# Side-chain swaps in a minibinder against a cyanobacterial NUDIX protein

The target was a NUDIX domain-containing protein from Cyanobacteriota, possibly a single domain of it.

Target sequence: MQTTPSKLLKKAVRKRRRGTALVDTPQGVLLVAGKSGRFLLPGGAAEKGESRKAATIRELQEETTLKTISMQYLFSYTGHIRWRKSGWVRDEHKVFLVEAQGTPQPTHEIRELRFYQLGDQVRMSEATRAIIDRYLILKQLKEKSPDS

Starting binder: DEEDEDEEEVEKFYRSLSPEDARLLRKLIARLIKRFREENGTVEPDDDDEVEYVLSPENERLLERKLDRFARRFQRAAESGDPEAIAELEREFQ

Structure prediction before any mutation:
Amino acid sequence: MQTTPSKLLKKAVRKRRRGTALVDTPQGVLLVAGKSGRFLLPGGAAEKGESRKAATIRELQEETTLKTISMQYLFSYTGHIRWRKSGWVRDEHKVFLVEAQGTPQPTHEIRELRFYQLGDQVRMSEATRAIIDRYLILKQLKEKSPDS
Amino acid sequence: DEEDEDEEEVEKFYRSLSPEDARLLRKLIARLIKRFREENGTVEPDDDDEVEYVLSPENERLLERKLDRFARRFQRAAESGDPEAIAELEREFQ
């Protein structure tokens, strides 16, 4: 009788399941930008019945023409609640380290590609910045531990 | 993702109310969230061209507290059996 859920906001906010590709090359981490000029990691929303792994492969190909060779799940990232298309939405990313083949080319809605190196001055979405920062920390920790 | 325990808990709560009360609560929750956005939301450019607002982490926590408090008030009003108690909650949005 006295139980009230503490998570009514979650029910009122639509989850958008996103697959997000981290393509780390010797030139840097691959980013894409559309008309806004704000850079993002490649990826996008999974469709109904589609895993976020499958969505990542599909979106990377669509956005950059890159072919996925292998993938490793890194971590999940939950974005901020946003008002989009007259509704509240929250992005829930699965982030994959992707080994890819080919030369990336901007396609479809993508106007620009960039390889991000630490210290570059790049306009990125808040989610992209947070994901890259977390990845770089993980990468640094692995490099410091290879002796073990 | 399989975060079904939270969704099941919320659905169980709505099922504990009459169908009319559950429908009304969903509408009032939606109105409360909209009002909160109008008063507290931030507007920033985002990675998605169709995003109009981004809610800060601080405002997310505040909104969750307001929703929880409102839901408790609604539940008590519904359990009281007094239709004026529900009507009073509705008037908060006029």
């Amino acid at each position: 009788m006295q139980t009230t859920p503490s998570k009514l906001l979650k029910k009122a906010v639509r989850k958008r399941r996103r697959g997000t590709a981290l393509v780390d090359t010797p030139q840097g981490v691959l980013l894409v930008a559309g008309k806004s000029g704000r850079f993002l990691l490649p990826g996008g929303a999974a469709e109904k019945g589609e895993s976020r792994k499958a969505a990542t492969i599909r979106e990377l190909q669509e956005e950059t023409t890159l072919k996925t060779i292998s993938m490793q799940y890194l971590f999940s990232y939950t974005g901020h609640i946003r008002w989009r298309k007259s509704g509240w939405v929250r992005d829930e990313h699965k982030v994959f380290l992707v080994e890819a083949q080919g030369t990336p080319q901007p396609t479809h809605e993508i106007r620009e590609l960039r390889f991000y190196q630490l210290g570059d001055q790049v306009r990125m979405s808040e989610a992209t910045r947070a994901i890259i920062d977390r990845y770089l920390i993980l990468k640094q920790l692995k490099e410091k531990s290879p002796d073990s | 993702d399989e975060e079904d325990e939270d969704e099941e808990e919320v659905e169980k709560f709505y099922r504990s109310l009459s169908p009319e009360d559950a429908r009304l609560l969903r509408k009032l929750i939606a109105r409360l969230i909209k009002r909160f956005r109008e008063e507290n939301g931030t507007v920033e450019p985002d990675d998605d061209d169709e995003v109009e607002y981004v809610l800060s982490p601080e405002n997310e926590r505040l909104l969750e507290r307001k929703l929880d408090r409102f839901a408790r008030r609604f539940q008590r009003a519904a359990e009281s059996g007094d239709p004026e108690a529900i009507a009073e909650l509705e008037r908060e949005f006029q």

All structures and effects on binding were computed predictions, and none was measured.

## I to M at position 33

The first mutant swapped I to M at position 33 in the binder's second helix, where I33 rested on target W88. The predicted binding verdict was a large improvement, and this mutant became the template. M33 kept W88 and also reached target A12, probably because its longer, flexible side chain could span the two nonpolar surfaces. Elsewhere, binder E44 gained a salt bridge to target R38, while binder D46 lost one to target R82.

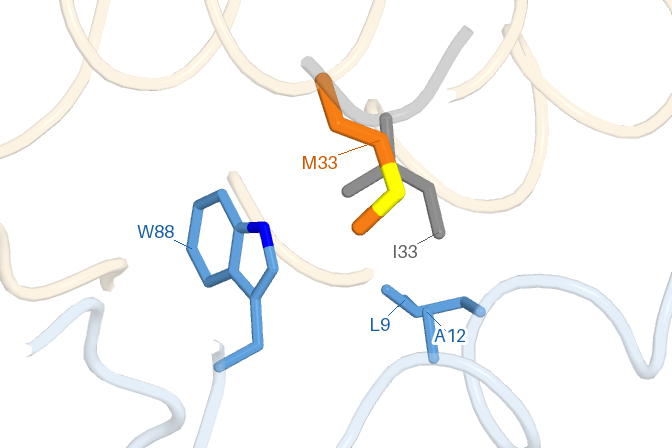
I to M at position 33 beside target L9, A12 and W88, with the old side chain gray, the new one orange and target residues blue. Only one of the repeated predictions is pictured each time, with dashes for its possible hydrogen bonds; the text goes by what most predictions agree on, which may be fewer bonds.

## D to H at position 21 and D to E at position 68

Binder D21, in the second helix, had no stable target contact, while D68, in the third, lay against target P5. Relative to the template, the predicted interaction was neither stronger nor weaker, and the swaps were not kept. H21 remained unengaged and E68 lay against target S6, suggesting that the longer acid had merely traded one neighbor for another.

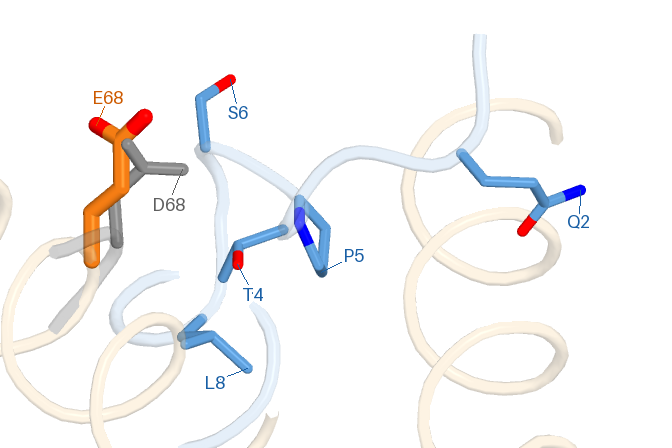
D to E at position 68, with target Q2, T4, P5, S6 and L8.

## V to F at position 54 and A to R at position 71

V54, on the binder's second strand, contacted target H80 and R82, and A71, in its third helix, touched target P5. Predicted binding deteriorated versus the template, which was retained. F54 kept the same partners, whereas R71 met target L8 instead of P5. Either larger side chain might have fitted poorly in a space that suited a compact one.

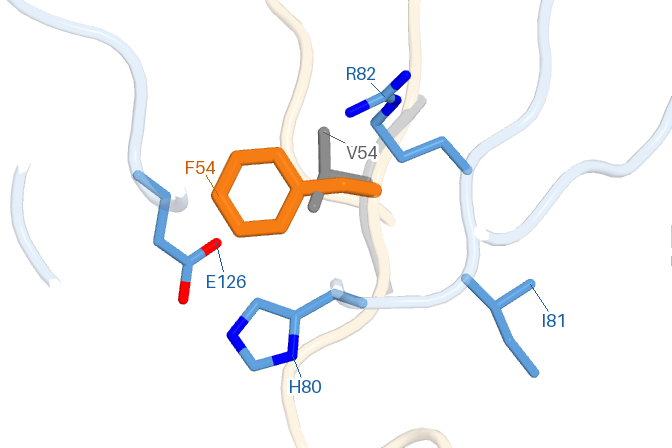
V to F at position 54, with target H80, I81, R82 and E126.

## E to K at position 11 and R to H at position 37

Binder E11, in the first helix, grazed target K11, and binder R37, in the second, lay across target W83 and W88. Judged against the template, the mutant's modelled hold was far looser, and it was dropped. It could not be placed reliably on the target. A lysine facing another lysine might have been repelled, or the rigid histidine might have sat badly against the tryptophans.

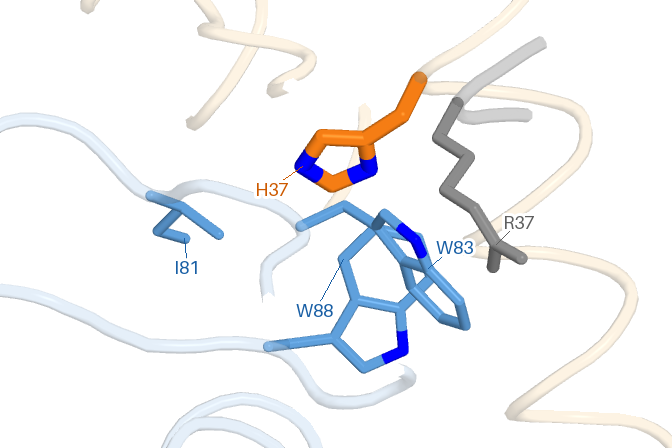
R to H at position 37, with target I81, W83 and W88.

## I to F at position 29 and E to R at position 52

I29, in the binder's second helix, touched target L8, while E52, on its second strand, formed salt bridges with target R38 and R82. The computed effect was a probable large impairment, so the template stood. The binder shifted on the target, with F29 contacting L8 and A12, and R52 lying against W83 without the former salt bridges. Charge reversal beside target arginines was a plausible cause, although the bulkier F29 could have contributed.

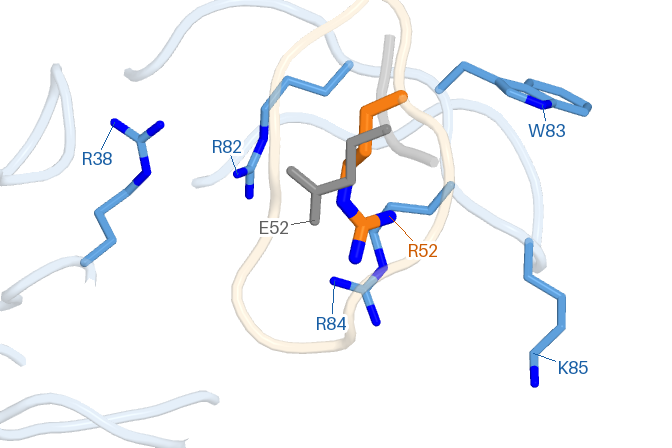
E to R at position 52, with target R38, R82, W83, R84 and K85.

## D to R at position 47 and E to D at position 60

D47, in the loop between the binder's strands, touched target G34 and hydrogen-bonded to target S36. Binder E60, in the third helix, contacted target I81 and paired with target R90. The predicted verdict was much worse binding, and both swaps were discarded. No dependable binding mode emerged. Arginine could not accept hydrogen bonds as aspartate did, and the shorter D60 might have fallen short of R90.

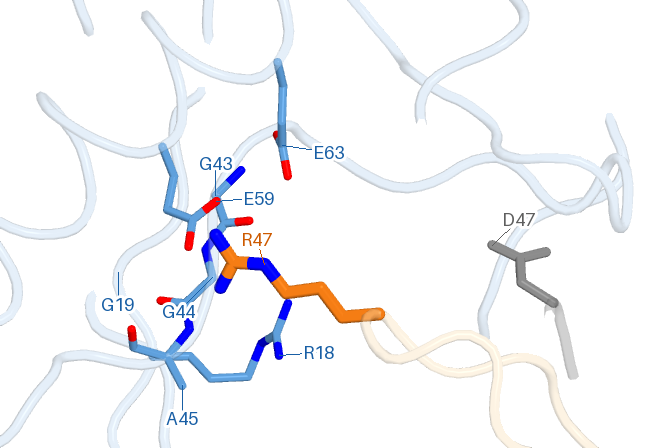
D to R at position 47, with the mutant laid onto the template's pose near target R18, G19, G43, G44, A45, E59 and E63.

## F to R at position 13 and D to S at position 68

F13, in the binder's first helix, had no lasting target contact, and binder D68 rested on target P5. Relative to the template, the predicted interaction was far weaker, and the mutant was set aside. R13 found no partner, and S68 only brushed target L9. The binder moved, with its V10 leaving target K7 and K11. Loss of the aromatic F13 might have unsettled the binder's own helix packing, but its effect was not isolated.

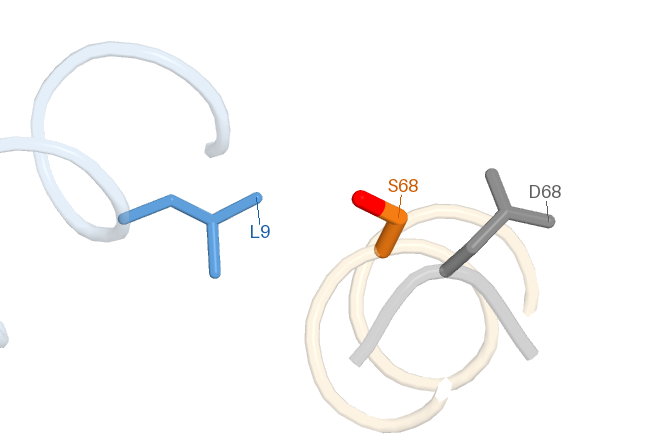
D to S at position 68 near target L9, with the old binder laid onto the new pose.

## E to D at position 64 and A to W at position 71

In the binder's third helix, E64 contacted target L9 and A71 contacted target P5. Computed binding declined versus the template, which stayed in place. D64 touched target P5, S6 and L9 and hydrogen-bonded to the S6 backbone, so added contacts did not ensure improvement. W71 met target L8, which binder Y14 no longer touched. As with arginine earlier, bulk at position 71 might have crowded the target helix.

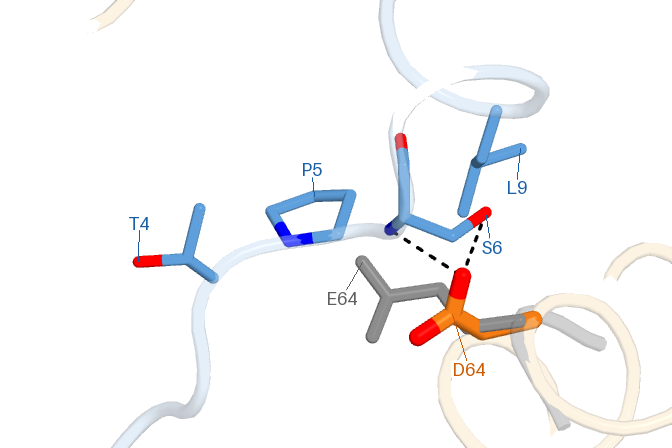
E to D at position 64, with target T4, P5, S6 and L9.

## E to R at position 38

Binder E38, in the second helix, made no consistent contact with the target. Judged against the template, the mutant's predicted hold was looser, and the swap was rejected. The new arginine had no partner either, so direct contacts did not explain the result. The acidic loop's contacts rearranged, and binder E44 lost its salt bridge to target R38. Added positive charge might have acted at a distance on this basic target surface.

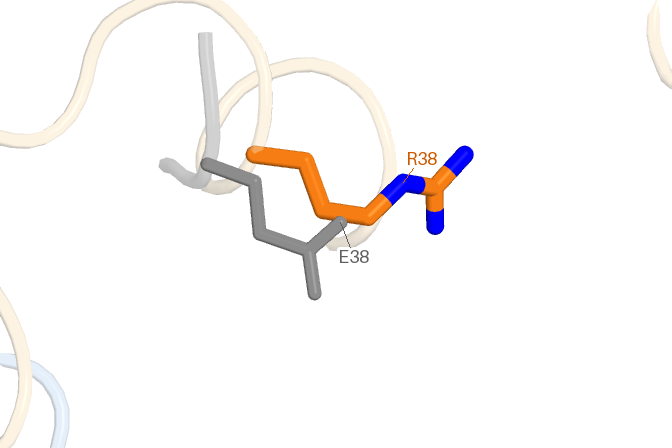
E to R at position 38, with no target residue close enough to be drawn.

## R to A at position 37 and E to S at position 64

Binder R37 lay on target W83 and W88, and binder E64 on target L9. The modelled effect was a probable improvement, and both swaps entered the template. A37 still touched both tryptophans, while S64 lightly contacted target S6 and L9. Binder K34 now reached target W83, and binder D46 paired with target R38. Smaller side chains might have allowed closer seating, though neither swap could be credited alone.

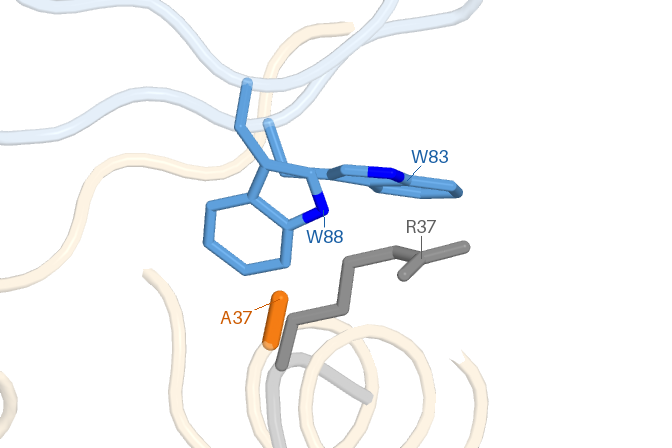
R to A at position 37, with target W83 and W88.

## E to M at position 44 and E to P at position 60

E44, on the binder's first strand, formed salt bridges with target R38 and R82. Binder E60 contacted target I81 and paired with target R90. The verdict on predicted binding was sharply worse, and the template was unchanged. The mutant's placement was too uncertain to assign contacts. Both swaps removed charges that had complemented target arginines, and proline might also have distorted the third helix.

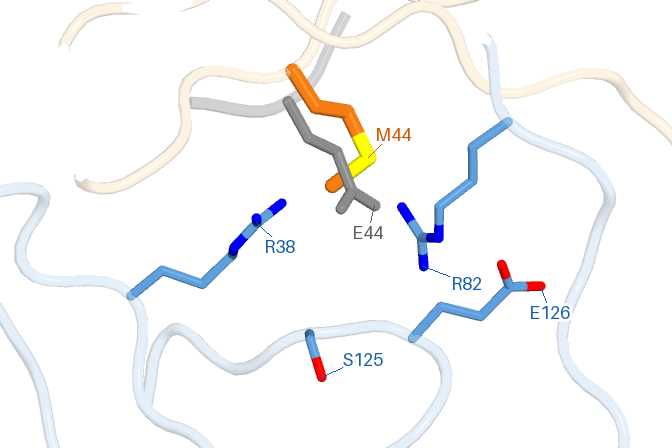
E to M at position 44, with target R38, R82, S125 and E126.

## Q to Y at position 75

Q75, in the binder's third helix, made only glancing contact with target M1. Relative to the template, the swap left the predicted interaction about as strong, and it was not adopted. Y75 packed more fully against M1, but contact with a presumably mobile chain end apparently offered little.

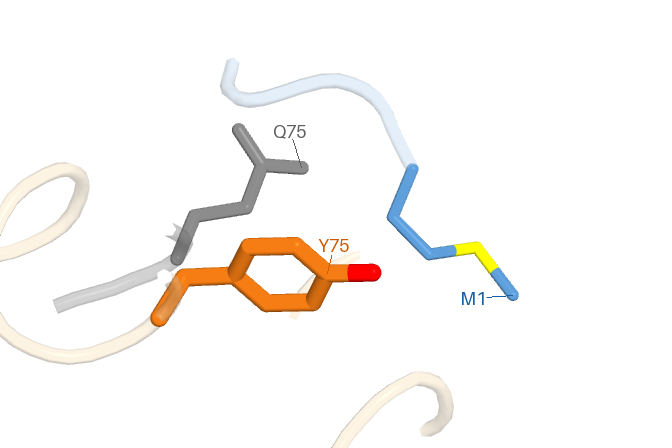
Q to Y at position 75, with target M1.

## D to E at position 49 and D to I at position 68

D49, in the binder's acidic loop, touched target K85 and hydrogen-bonded to its backbone, while binder D68 lay on target P5. Predicted binding deteriorated greatly versus the template, and neither swap was kept. E49 paired with target K35 instead, and I68 touched target S6. The binder's first helix also lost contacts with target K7 and K15. The longer acid might have misaligned the loop, or isoleucine might have disturbed the helical contacts.

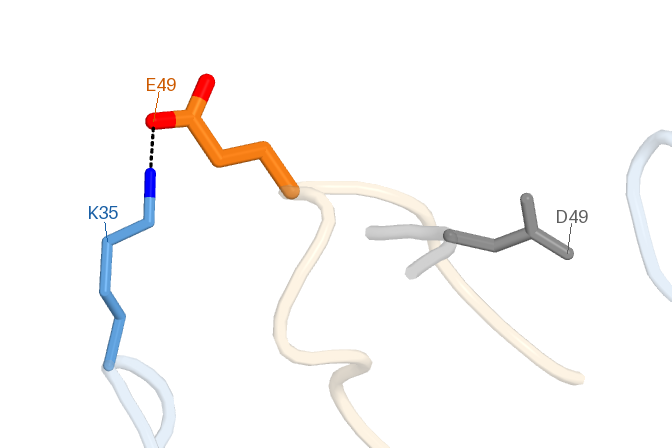
D to E at position 49 near target K35, with the old binder laid onto the new pose.

## E to D at position 44 and L to Q at position 67

Binder E44 bridged target R38 and R82, and L67, in the binder's third helix, packed against target L8 and L9. Judged against the template, the expected hold was much looser, and the mutant was abandoned. No trustworthy pose was obtained. D44 kept the charge but might have lacked the reach, while Q67 put a polar amide where leucine had met a hydrophobic patch.

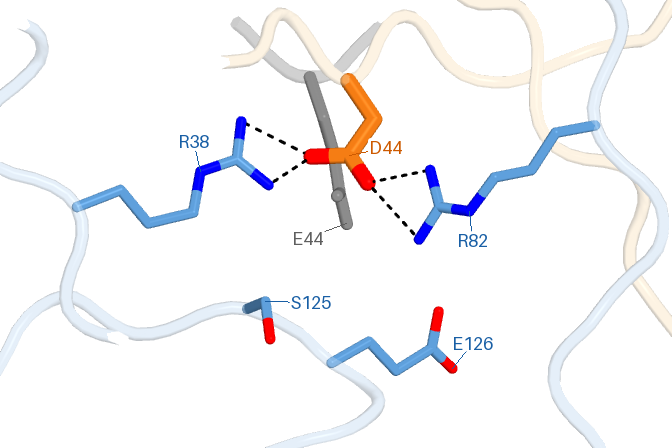
E to D at position 44, with target R38, R82, S125 and E126.

## M to F at position 33 and D to E at position 68

In the template, binder M33 contacted target L9, A12 and W88, and binder D68 contacted target P5. The prediction was a probable severe impairment, so the template remained. F33 had the same partners as methionine, and E68 skimmed target Q2, P5 and S6. Because E68 had been tolerated in an earlier mutant, the rigid ring at position 33 was the likelier cause, perhaps through poor shape fit.

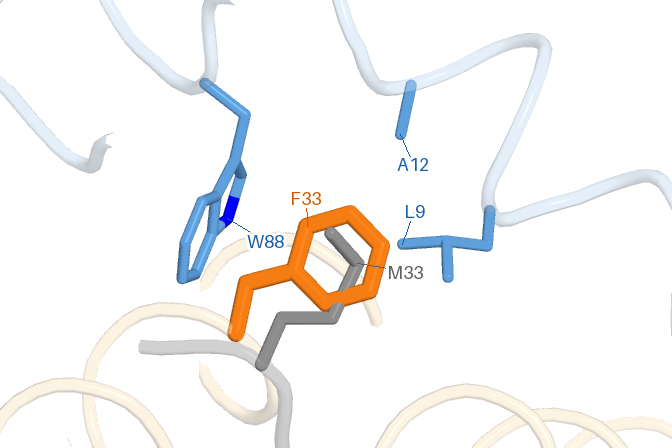
M to F at position 33, with target L9, A12 and W88.

## K to R at position 34 and D to E at position 48

K34, in the binder's second helix, touched target W83, while D48, in its acidic loop, had no persistent partner. The predicted binding verdict was an improvement, and this mutant became the template. R34 stayed on W83 and E48 remained unengaged, but neighboring binder D49 gained a salt bridge to target R84 and hydrogen bonds to target S86. Arginine's flat, charged end might have suited the tryptophan ring, or E48 might have repositioned the loop.

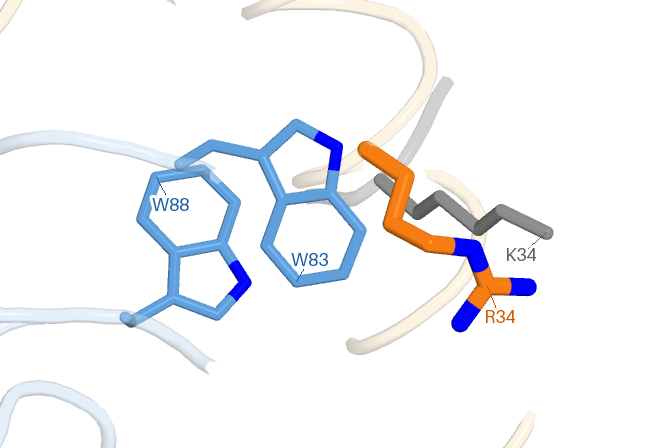
K to R at position 34, with target W83 and W88.

## E to D at position 3 and A to F at position 30

E3, in the binder's first helix, paired with target K15, while A30, in its second, had no regular target contact. Relative to the template, the modelled interaction was far weaker, and the swaps were not retained. D3 paired with target K10 and K15, and F30 reached target W83 and S86. However, binder V10 lost target L8, and binder E44 and P45 lost hydrogen bonds to the backbone of target E126 and R38, respectively. The added ring might have wedged the surfaces out of alignment.

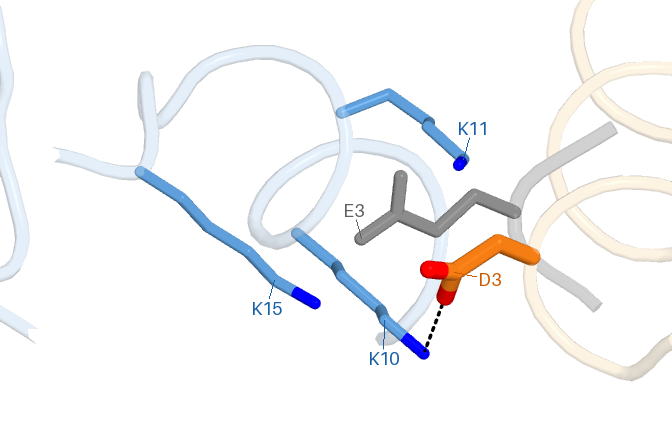
E to D at position 3, with target K10, K11 and K15.

## The final design and the target's preferences

The best design carried I to M at position 33, K to R at 34, R to A at 37, D to E at 48 and E to S at 64. It was predicted to bind far better than the starting binder, with a confidently modelled interface.

Final binder: DEEDEDEEEVEKFYRSLSPEDARLLRKLIARLMRRFAEENGTVEPDDEDEVEYVLSPENERLLSRKLDRFARRFQRAAESGDPEAIAELEREFQ

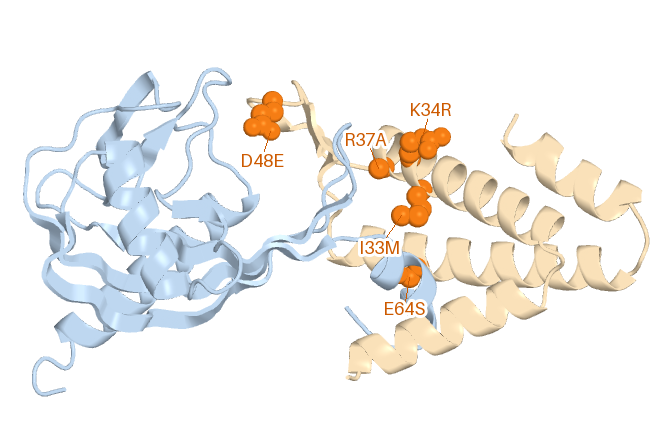
The final complex, with the target pale blue, the binder pale orange and side chains differing from the start shown as orange spheres.

The predictions favored closely fitted nonpolar packing. Flexible M33, the only improvement isolated by a single swap, joined target L9 and A12 to W88. Binder V10, L63 and L67 covered target L8 and L9, while binder R34 and small A37 met target W83. Binder Y53 and L55 made backbone hydrogen bonds to target W83 and I81, respectively.

The predictions also favored acids facing the target's basic residues. Binder E44 and E52 engaged target R38 and R82, E60 engaged R90, and the binder's first helix paired with target lysines. In the binder's loop, short D47 and D49 hydrogen-bonded to target S36 and S86, respectively.

Disfavored mutants reversed, removed or shortened interfacial acids, lengthened D49, made position 67 polar, or added bulky side chains at positions 29, 30, 33, 54 or 71. Most of these swaps came in pairs, so their individual costs remained uncertain. Overall, the predictions favored keeping the acidic contacts and avoiding extra bulk or a net gain in positive charge.